Student: The target is a Sel1 repeat family protein from Alphaproteobacteria.

Target sequence: MRNRFVVMLLTSAVALSASFAQAATRSNGPIEMAKVEDPASEMKCLEAFVNSEFDFAHSLCLSLAQQGMPDAQLVTGLMYALGEGTEQNSNLAKLWLKEAVRNGSLEAKEALVDLKLAD

Starting nanobody: EVQLVESGGGLVQPGGSLTLSCAASGSISGVRMTAWYRQAPGKKRELVAGINRYGRTIYMDSVKGRFTISRDNAKNSVYLQMNSLRAEDTAVYYCAAFVIPVGDGVHRKAYWGQGTLVTVSS

The two are predicted to dock like this:
């Protein structure tokens, strides 16, 4: 992953411990299958969610949601609302659904109402 | 229930064009995204293009600039305009609708059409 001394800096494990998720080089990440910035990855997030592949869907959709992709933000919010691929968490659901609304998702606005998460 | 009916497939020469149509009926108010997928013989089904109910679109890299997805809400239809067709575009094309929950309960489901064959052949 990096030069010798960077590791000492604590890296940042980030990377990932890498290993842990065993990523990058050894496929250690939760997102080892698709490029995070690939536009088709957002459709794969939706497809995985609809096919009930929850661990994969949560990992991929959350990463894309953090990059501002509004359909991934919608799905991530729904997954927190339902406890799918993650523990149920209404506060995180509301957070991600409101972020999707801010990015133009009318679907997320409907979801906040339907799930009784609107303020 | 959502029913999807595809049309517009056929035989076309390389460099030609086709327009595929996907007409949706039934309980369509919950449909959040409609997409075209394709499956060539011996290959996995792959996403081609998608459009959400607000008009945002996504394309696979190999079709960008050649294919355009669009929607006509009055006809409950989604279209795939395919230009500059190549032999590698030969596949059965499927329309899919992704329903994400509305109302009491959360019931996600994908609905699929029966497919329409596109053959690009010299």
């Amino acid at each position: 992953m990096r030069n010798r001394f960077v590791v000492m800096l604590l890296t940042s494990a980030v990377a990932l411990s890498a290993s842990f998720a065993q990523a990058a080089t050894r496929s250690n990440g939760p997102i080892e299958m698709a490029k995070v910035e690939d536009p088709a990855s957002e459709m794969k997030c939706l497809e995985a969610f609809v096919n009930s592949e929850f661990d994969f869907a949560h990992s991929l959709c959350l990463s894309l949601a953090q990059q501002g992709m509004p359909d991934a933000q919608l799905v991530t919010g729904l997954m927190y609302a339902l406890g799918e691929g993650t523990e149920q968490n209404s506060n995180l659901a509301k957070l991600w659904l409101k972020e999707a609304v801010r990015n133009g998702s009318l679907e997320a606005k409907e979801a906040l109402v339907d799930l009784k998460l609107a303020d | 229930e959502v029913q999807l009916v595809e049309s517009g497939g056929g035989l076309v020469q390389p460099g030609g064009s086709l327009t595929l149509s996907c007409a949706a009926s039934g309980s369509i108010s919950g449909v959040r995204m409609t997409a075209w997928y394709r499956q060539a013989p011996g290959k996995k089904r792959e996403l081609v293009a998608g459009i959400n109910r607000y008009g945002r679109t996504i394309y696979m890299d190999s079709v960008k600039g050649r294919f355009t997805i669009s929607r006509d809400n009055a006809k409950n239809s989604v279209y795939l305009q395919m230009n500059s067709l190549r032999a590698e575009d030969t596949a059965v094309y499927y329309c899919a609708a992704f329903v994400i929950p509305v109302g009491d309960g959360v019931h996600r489901k994908a609905y699929w059409g029966q497919g329409t064959l596109v053959t690009v052949s010299s």

All structures here, and all verdicts on whether a mutation helps or harms binding, are computed rather than measured.

The first round is Met33Leu/Ile58Ala/Arg108Ala in the binder. Met33 rests on target Met43 and Leu46, and Ile58 on target Pro39 and Met43. Arg108 lies against target Phe49, Val50 and Phe54, hydrogen-bonds to Ser52 and the Phe49 backbone, and forms a salt bridge with Glu84. What happens?

Tutor: Predicted binding is about the same, so the starting design stays as the baseline. Leu33 and Ala58 keep the old partners, while Ala108 retains only target Phe49 and Val50. The binder shifts and its Val102 reaches target Glu107, which may offset the lost polar bonds.

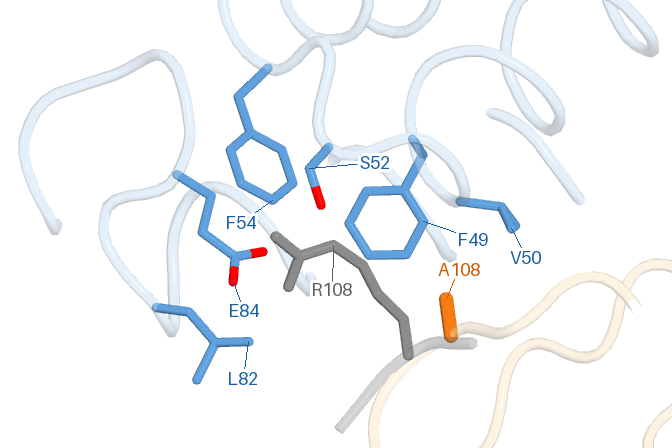
Arg108Ala near target Phe49, Val50 and Glu84, with the old side chain gray, the new one orange and target residues blue. Throughout, dashed lines are the polar contacts of just the one model drawn; the text follows the consensus of the predictions, so the two can differ.

Student: Binder Tyr54 lies along target Ser105, Leu106 and Glu107, hydrogen-bonding to the backbone of the latter two. What does Tyr54Thr do?

Tutor: It leaves predicted binding essentially unchanged and is not kept. Thr54 has no stable partner, but binder Arg56 gains a salt bridge to target Glu42, possibly compensating.

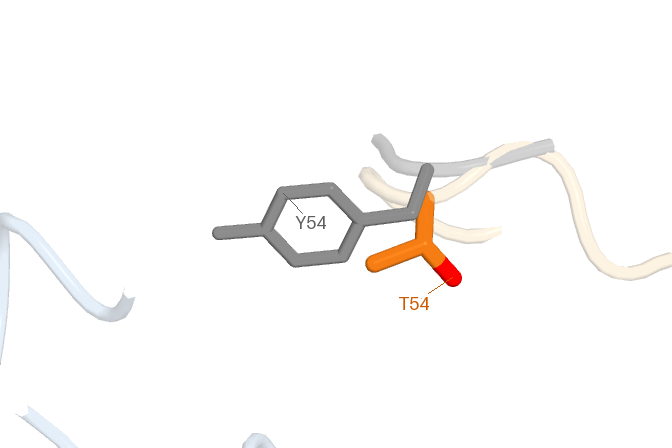
Tyr54Thr, with the old binder overlaid on the new pose and no target residue near enough to draw.

Student: And Tyr54Leu, replacing that same ring?

Tutor: Again predicted binding holds level, and the baseline stands. Leu54 makes no lasting contact, and the binder repositions. The tyrosine's hydrogen bonds appear dispensable.

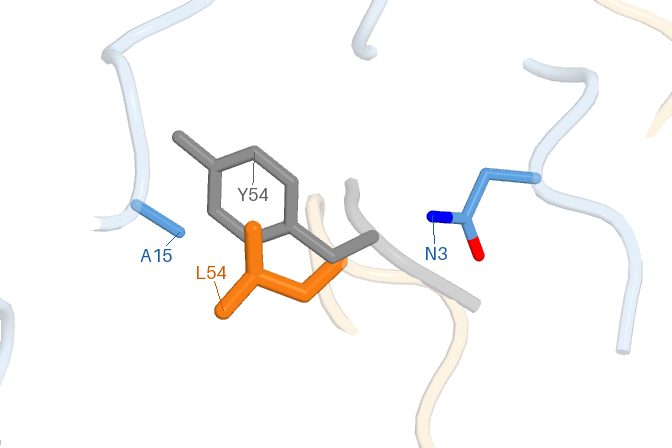
Tyr54Leu, with the old binder overlaid on the new pose, beside target Asn3 and Ala15.

Student: Binder Arg53 leans on target Glu107. How does Arg53Asn fare?

Tutor: It is predicted to boost binding and becomes the baseline. Asn53 has no steady contact, but binder Arg32, Ile58 and Val102 gain target Leu46, Ala40 and Glu107, respectively. Removing the long side chain may let other residues settle closer.

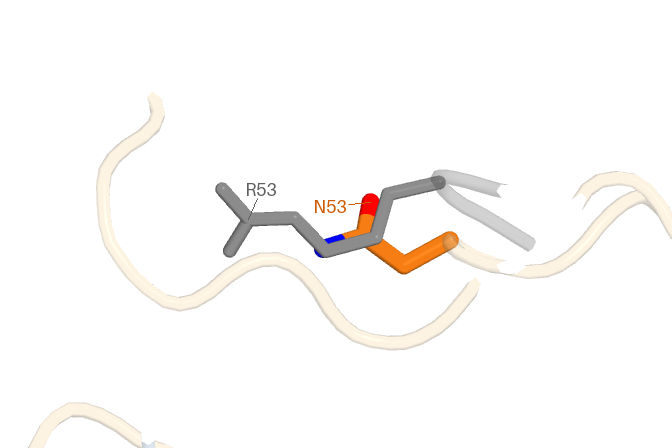
Arg53Asn, with the old binder overlaid on the new pose and no target residue in drawing range.

Student: What about Asn52Gln/Tyr54Phe/Arg108Glu? Binder Asn52 grazes target Glu42, Met43 and Asp71, Tyr54 now sits on target Pro70 and Asp71, and Arg108 still pairs with target Glu84.

Tutor: The combination is predicted to diminish binding sharply and is dropped. No reliable bound arrangement emerges. A glutamate facing target Glu84 could be repelled, though the three effects cannot be separated.

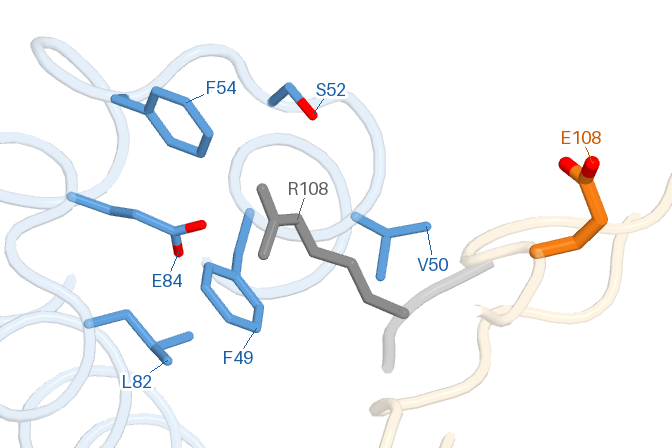
Arg108Glu, overlaid on the baseline pose, near target Phe49, Val50 and Glu84.

Student: Next is Arg32Asp/Val102Pro/Asp104Ser. Binder Arg32 touches target Leu46 and forms a salt bridge with Asp71. Val102 meets target Glu107 and Glu110, and Asp104 skims target Asp114.

Tutor: These are predicted to boost binding, and all three carry forward. In a shifted pose, Asp32 has no stable partner and Pro102 makes only glancing contact, but Ser104 meets target Leu115, and binder Val31 gains target Leu74 and Glu107. Removing a negative charge near target Asp114 may help, as may stiffening the CDR3 loop with proline.

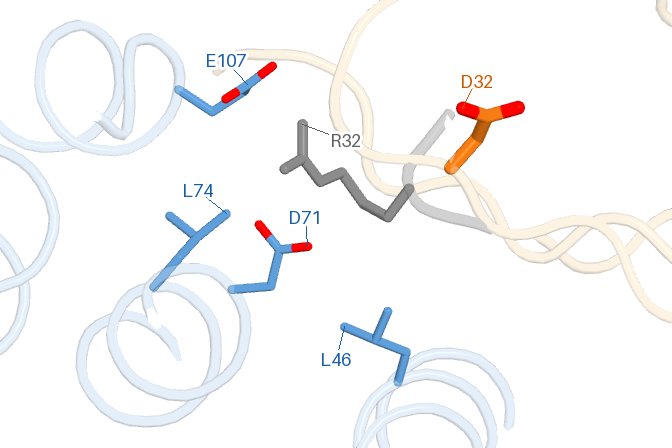
Arg32Asp with target Leu46, Asp71, Leu74 and Glu107.

Student: With binder Ser104 against target Leu115, what comes of Ser104Ile?

Tutor: Predicted binding diminishes, so serine stays. Ile104 still touches that leucine, but binder Val106 loses target Leu82. The added bulk perhaps displaces the neighboring stretch of loop.

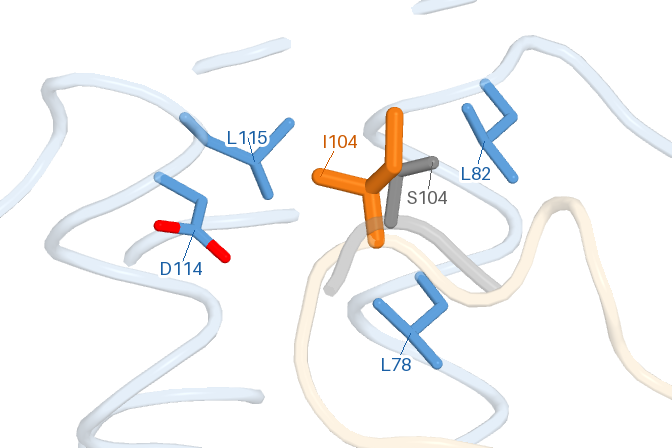
Ser104Ile, with the old binder overlaid on the new pose, near target Leu78, Leu82, Asp114 and Leu115.

Student: Consider Phe98Arg/Gly103Met/Arg108Met. Binder Phe98 covers target Met43, Glu47 and Val50, Gly103 brushes target Leu78, Ala111 and Asp114, and Arg108 engages target Phe49, Val50, Ser52 and Glu84.

Tutor: This round is predicted to diminish binding greatly, leaving the baseline in place. There is no trustworthy pose to inspect. Plausible causes include putting a charge on a largely hydrophobic patch and crowding the space around the glycine.

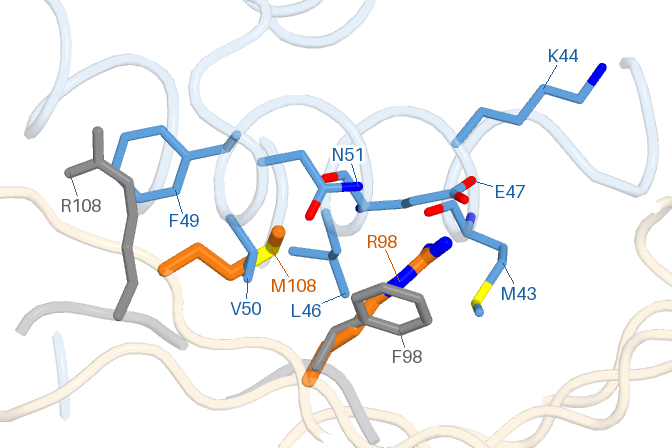
Arg108Met and Phe98Arg, overlaid on the baseline pose, with target Met43, Glu47, Phe49 and Val50.

Student: How about Ile58Ala/Phe98Ile? Binder Ile58 touches target Pro39, Ala40 and Met43, and Phe98 sits as before.

Tutor: Predicted binding scarcely moves, and neither is kept. The pose adjusts, with Ala58 holding the same partners and Ile98 lying on target Leu46, Glu47 and Val50. A nonaromatic hydrophobic residue seems acceptable at binder position 98, at least in this pairing.

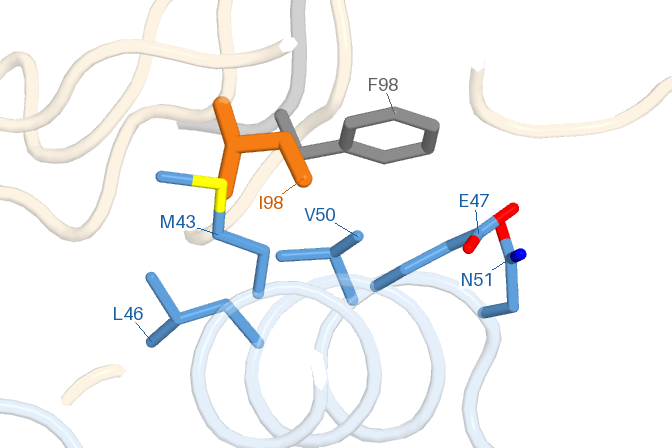
Phe98Ile among target Met43, Leu46, Glu47 and Val50.

Student: Binder Ala110, in CDR3, only just reaches target Val50 and Asn51. What does Ala110Tyr give?

Tutor: Greatly diminished binding is predicted, so alanine remains. The variant cannot be placed on the target with confidence. The ring may be too large for the space.

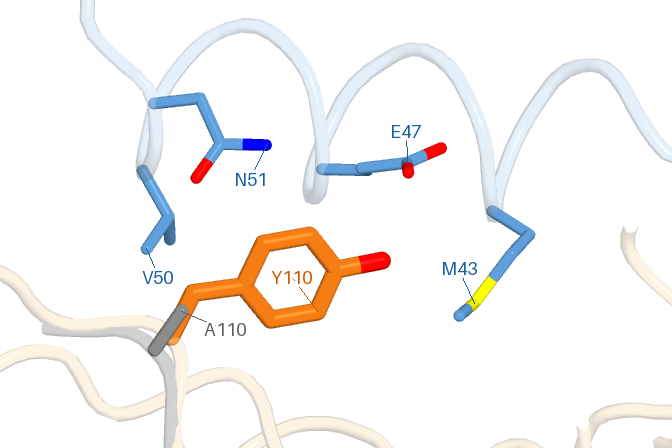
Ala110Tyr, overlaid on the baseline pose, near target Glu47, Val50 and Asn51.

Student: Binder Gly105 lightly contacts target Phe49 and Leu78. And Gly105Ala?

Tutor: That is predicted to diminish binding and is set aside. Ala105 settles against target Leu78, but binder Ser104 loses target Leu115. Glycine may permit a loop shape that even a methyl group disturbs.

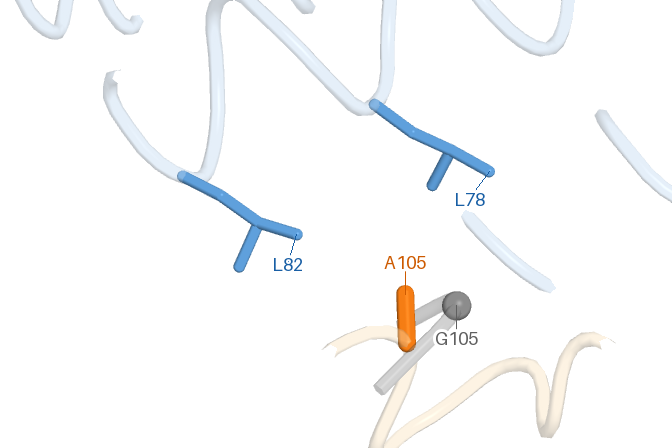
Gly105Ala beside target Leu78 and Leu82.

Student: Back at binder Ala110, on the fringe of target Val50 and Asn51, what about Ala110Ile?

Tutor: It is predicted to boost binding substantially, giving a new baseline. Ile110 nestles against target Glu47 and Val50, probably filling a gap that alanine leaves open and tyrosine cannot fit. The pose also shifts, bringing binder Leu47 onto target Pro39 and binder Asp32 near the like charges of target Asp71 and Glu107.

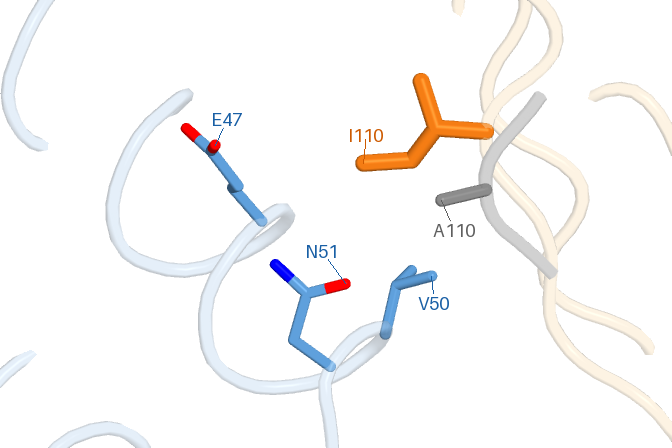
Ala110Ile with target Glu47, Val50 and Asn51.

Student: Binder Ile58 now rests on target Pro39 and Met43. What does Ile58Ala do alone?

Tutor: It is predicted to diminish binding steeply, so isoleucine stays. Ala58 still reaches both residues, but binder Leu47 loses target Pro39 and binder Arg56 loses target Pro70. Earlier combinations containing this mutation come out neutral, so either their other mutations mask its cost or the present pose depends more on isoleucine.

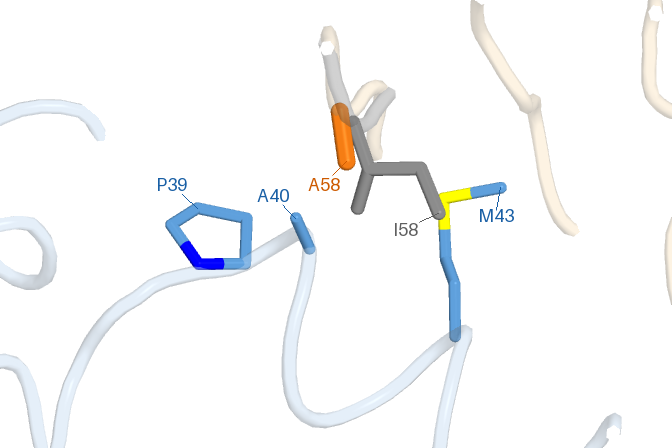
Ile58Ala, with the old binder overlaid on the new pose, beside target Pro39, Ala40 and Met43.

Student: Take Val99Pro/Ile100Val/Ile110Leu. Binder Val99 grazes target Val50, Ile100 sits on target Leu46, Phe49 and Val50, and Ile110 on target Glu47 and Val50.

Tutor: Predicted binding diminishes markedly, and the baseline holds. Val100 keeps target Phe49 but trades its other partners for Leu74 and Leu78, while Pro99 and Leu110 only skim target Val50. Looser packing around that valine is a likely cause, though no single mutation can be blamed.

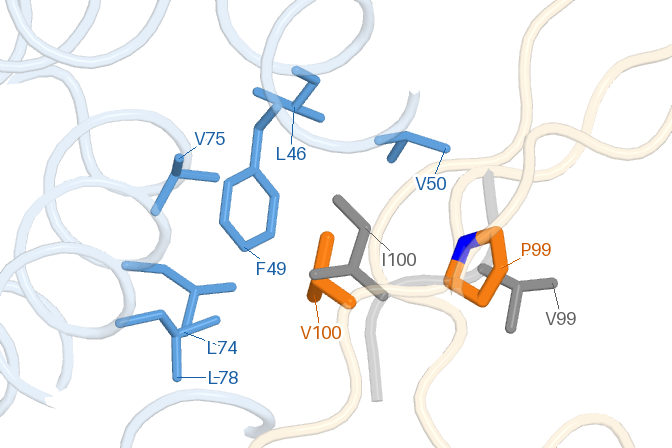
Ile100Val and Val99Pro with target Leu46, Phe49, Val50, Leu74 and Leu78.

Student: Binder Lys109 makes marginal contact with target Val50. What follows from Lys109Trp?

Tutor: It is predicted to diminish binding severely and is discarded. No dependable pose results, and the lysine's slight contact does not explain so large an effect.

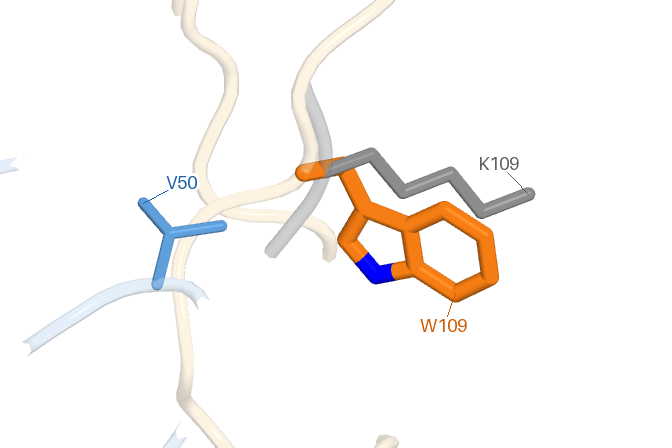
Lys109Trp, overlaid on the baseline pose, near target Val50.

Student: What about Asp32His/Asn53Ser? Binder Asp32 lies near target Asp71 and Glu107, and binder Asn53 now hydrogen-bonds to that glutamate.

Tutor: The pair is predicted to boost binding and joins the baseline. His32 hydrogen-bonds to both acids and touches target Leu74, while Ser53 preserves the bond to target Glu107. Replacing repulsion with hydrogen bonds plausibly helps, although the serine may contribute too.

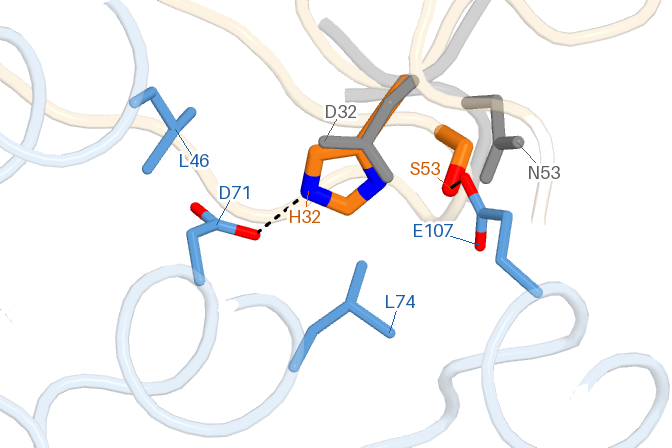
Asp32His and Asn53Ser with target Asp71, Leu74 and Glu107.

Student: Binder Met33 lies against target Met43. How does Met33Gln turn out?

Tutor: The prediction is diminished binding, so methionine stays. Gln33 touches target Met43 and Leu46, but binder Leu47 loses target Pro39 and binder Tyr54 loses target Asn103. A polar amide probably suits this hydrophobic spot poorly.

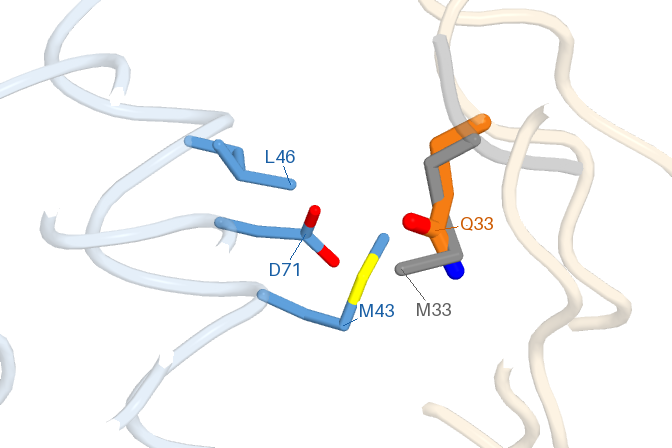
Met33Gln near target Met43, Leu46 and Asp71.

Student: Which design ranks highest overall?

Tutor: The one carrying Arg32His/Arg53Ser/Val102Pro/Asp104Ser/Ala110Ile relative to the start. Together these are predicted to boost binding greatly, with a confidently modelled interface.

Its sequence: EVQLVESGGGLVQPGGSLTLSCAASGSISGVHMTAWYRQAPGKKRELVAGINSYGRTIYMDSVKGRFTISRDNAKNSVYLQMNSLRAEDTAVYYCAAFVIPPGSGVHRKIYWGQGTLVTVSS

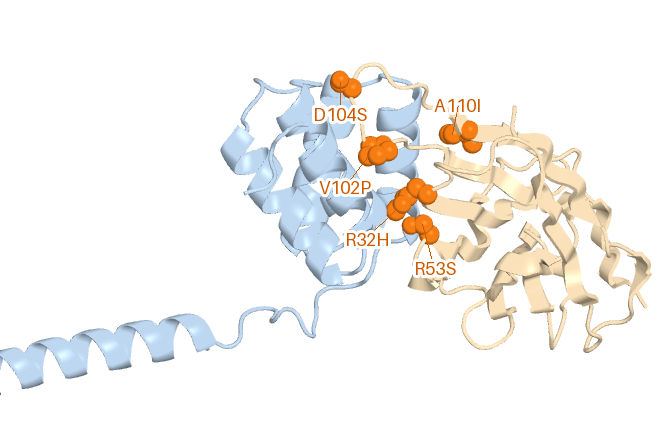
The whole final complex, with the target pale blue, the binder pale orange and side chains that differ from the start as orange spheres.

Student: So what does this target want from a binder?

Tutor: The predictions favor hydrophobic coverage of the target's helical face from Pro39 through Met43, Leu46 and Phe49 to Val50. Binder Met33, Leu47, Ile58, Met60, Phe98, Ile100 and Ile110 supply it, with the clearest support for isoleucine at 58 and 110.

Around that face, they favor polar partners for the target's acids. Binder His32, Asn52 and Ser53 hydrogen-bond to target Asp71 or Glu107, Arg56 pairs with target Glu42 and Asp71, and Arg108 with target Glu84. Binder position 54 looks tolerant, at least in the starting design, while CDR3 fares better with small Ser104 and Gly105.

In the binder, the predictions argue against tryptophan at 109, tyrosine at 110, glutamine at 33 and trimming Ile58 once Ile110 is present. An acid at 32 or 108 and arginine at 98 also look unfavorable, though that evidence comes only from combined mutations.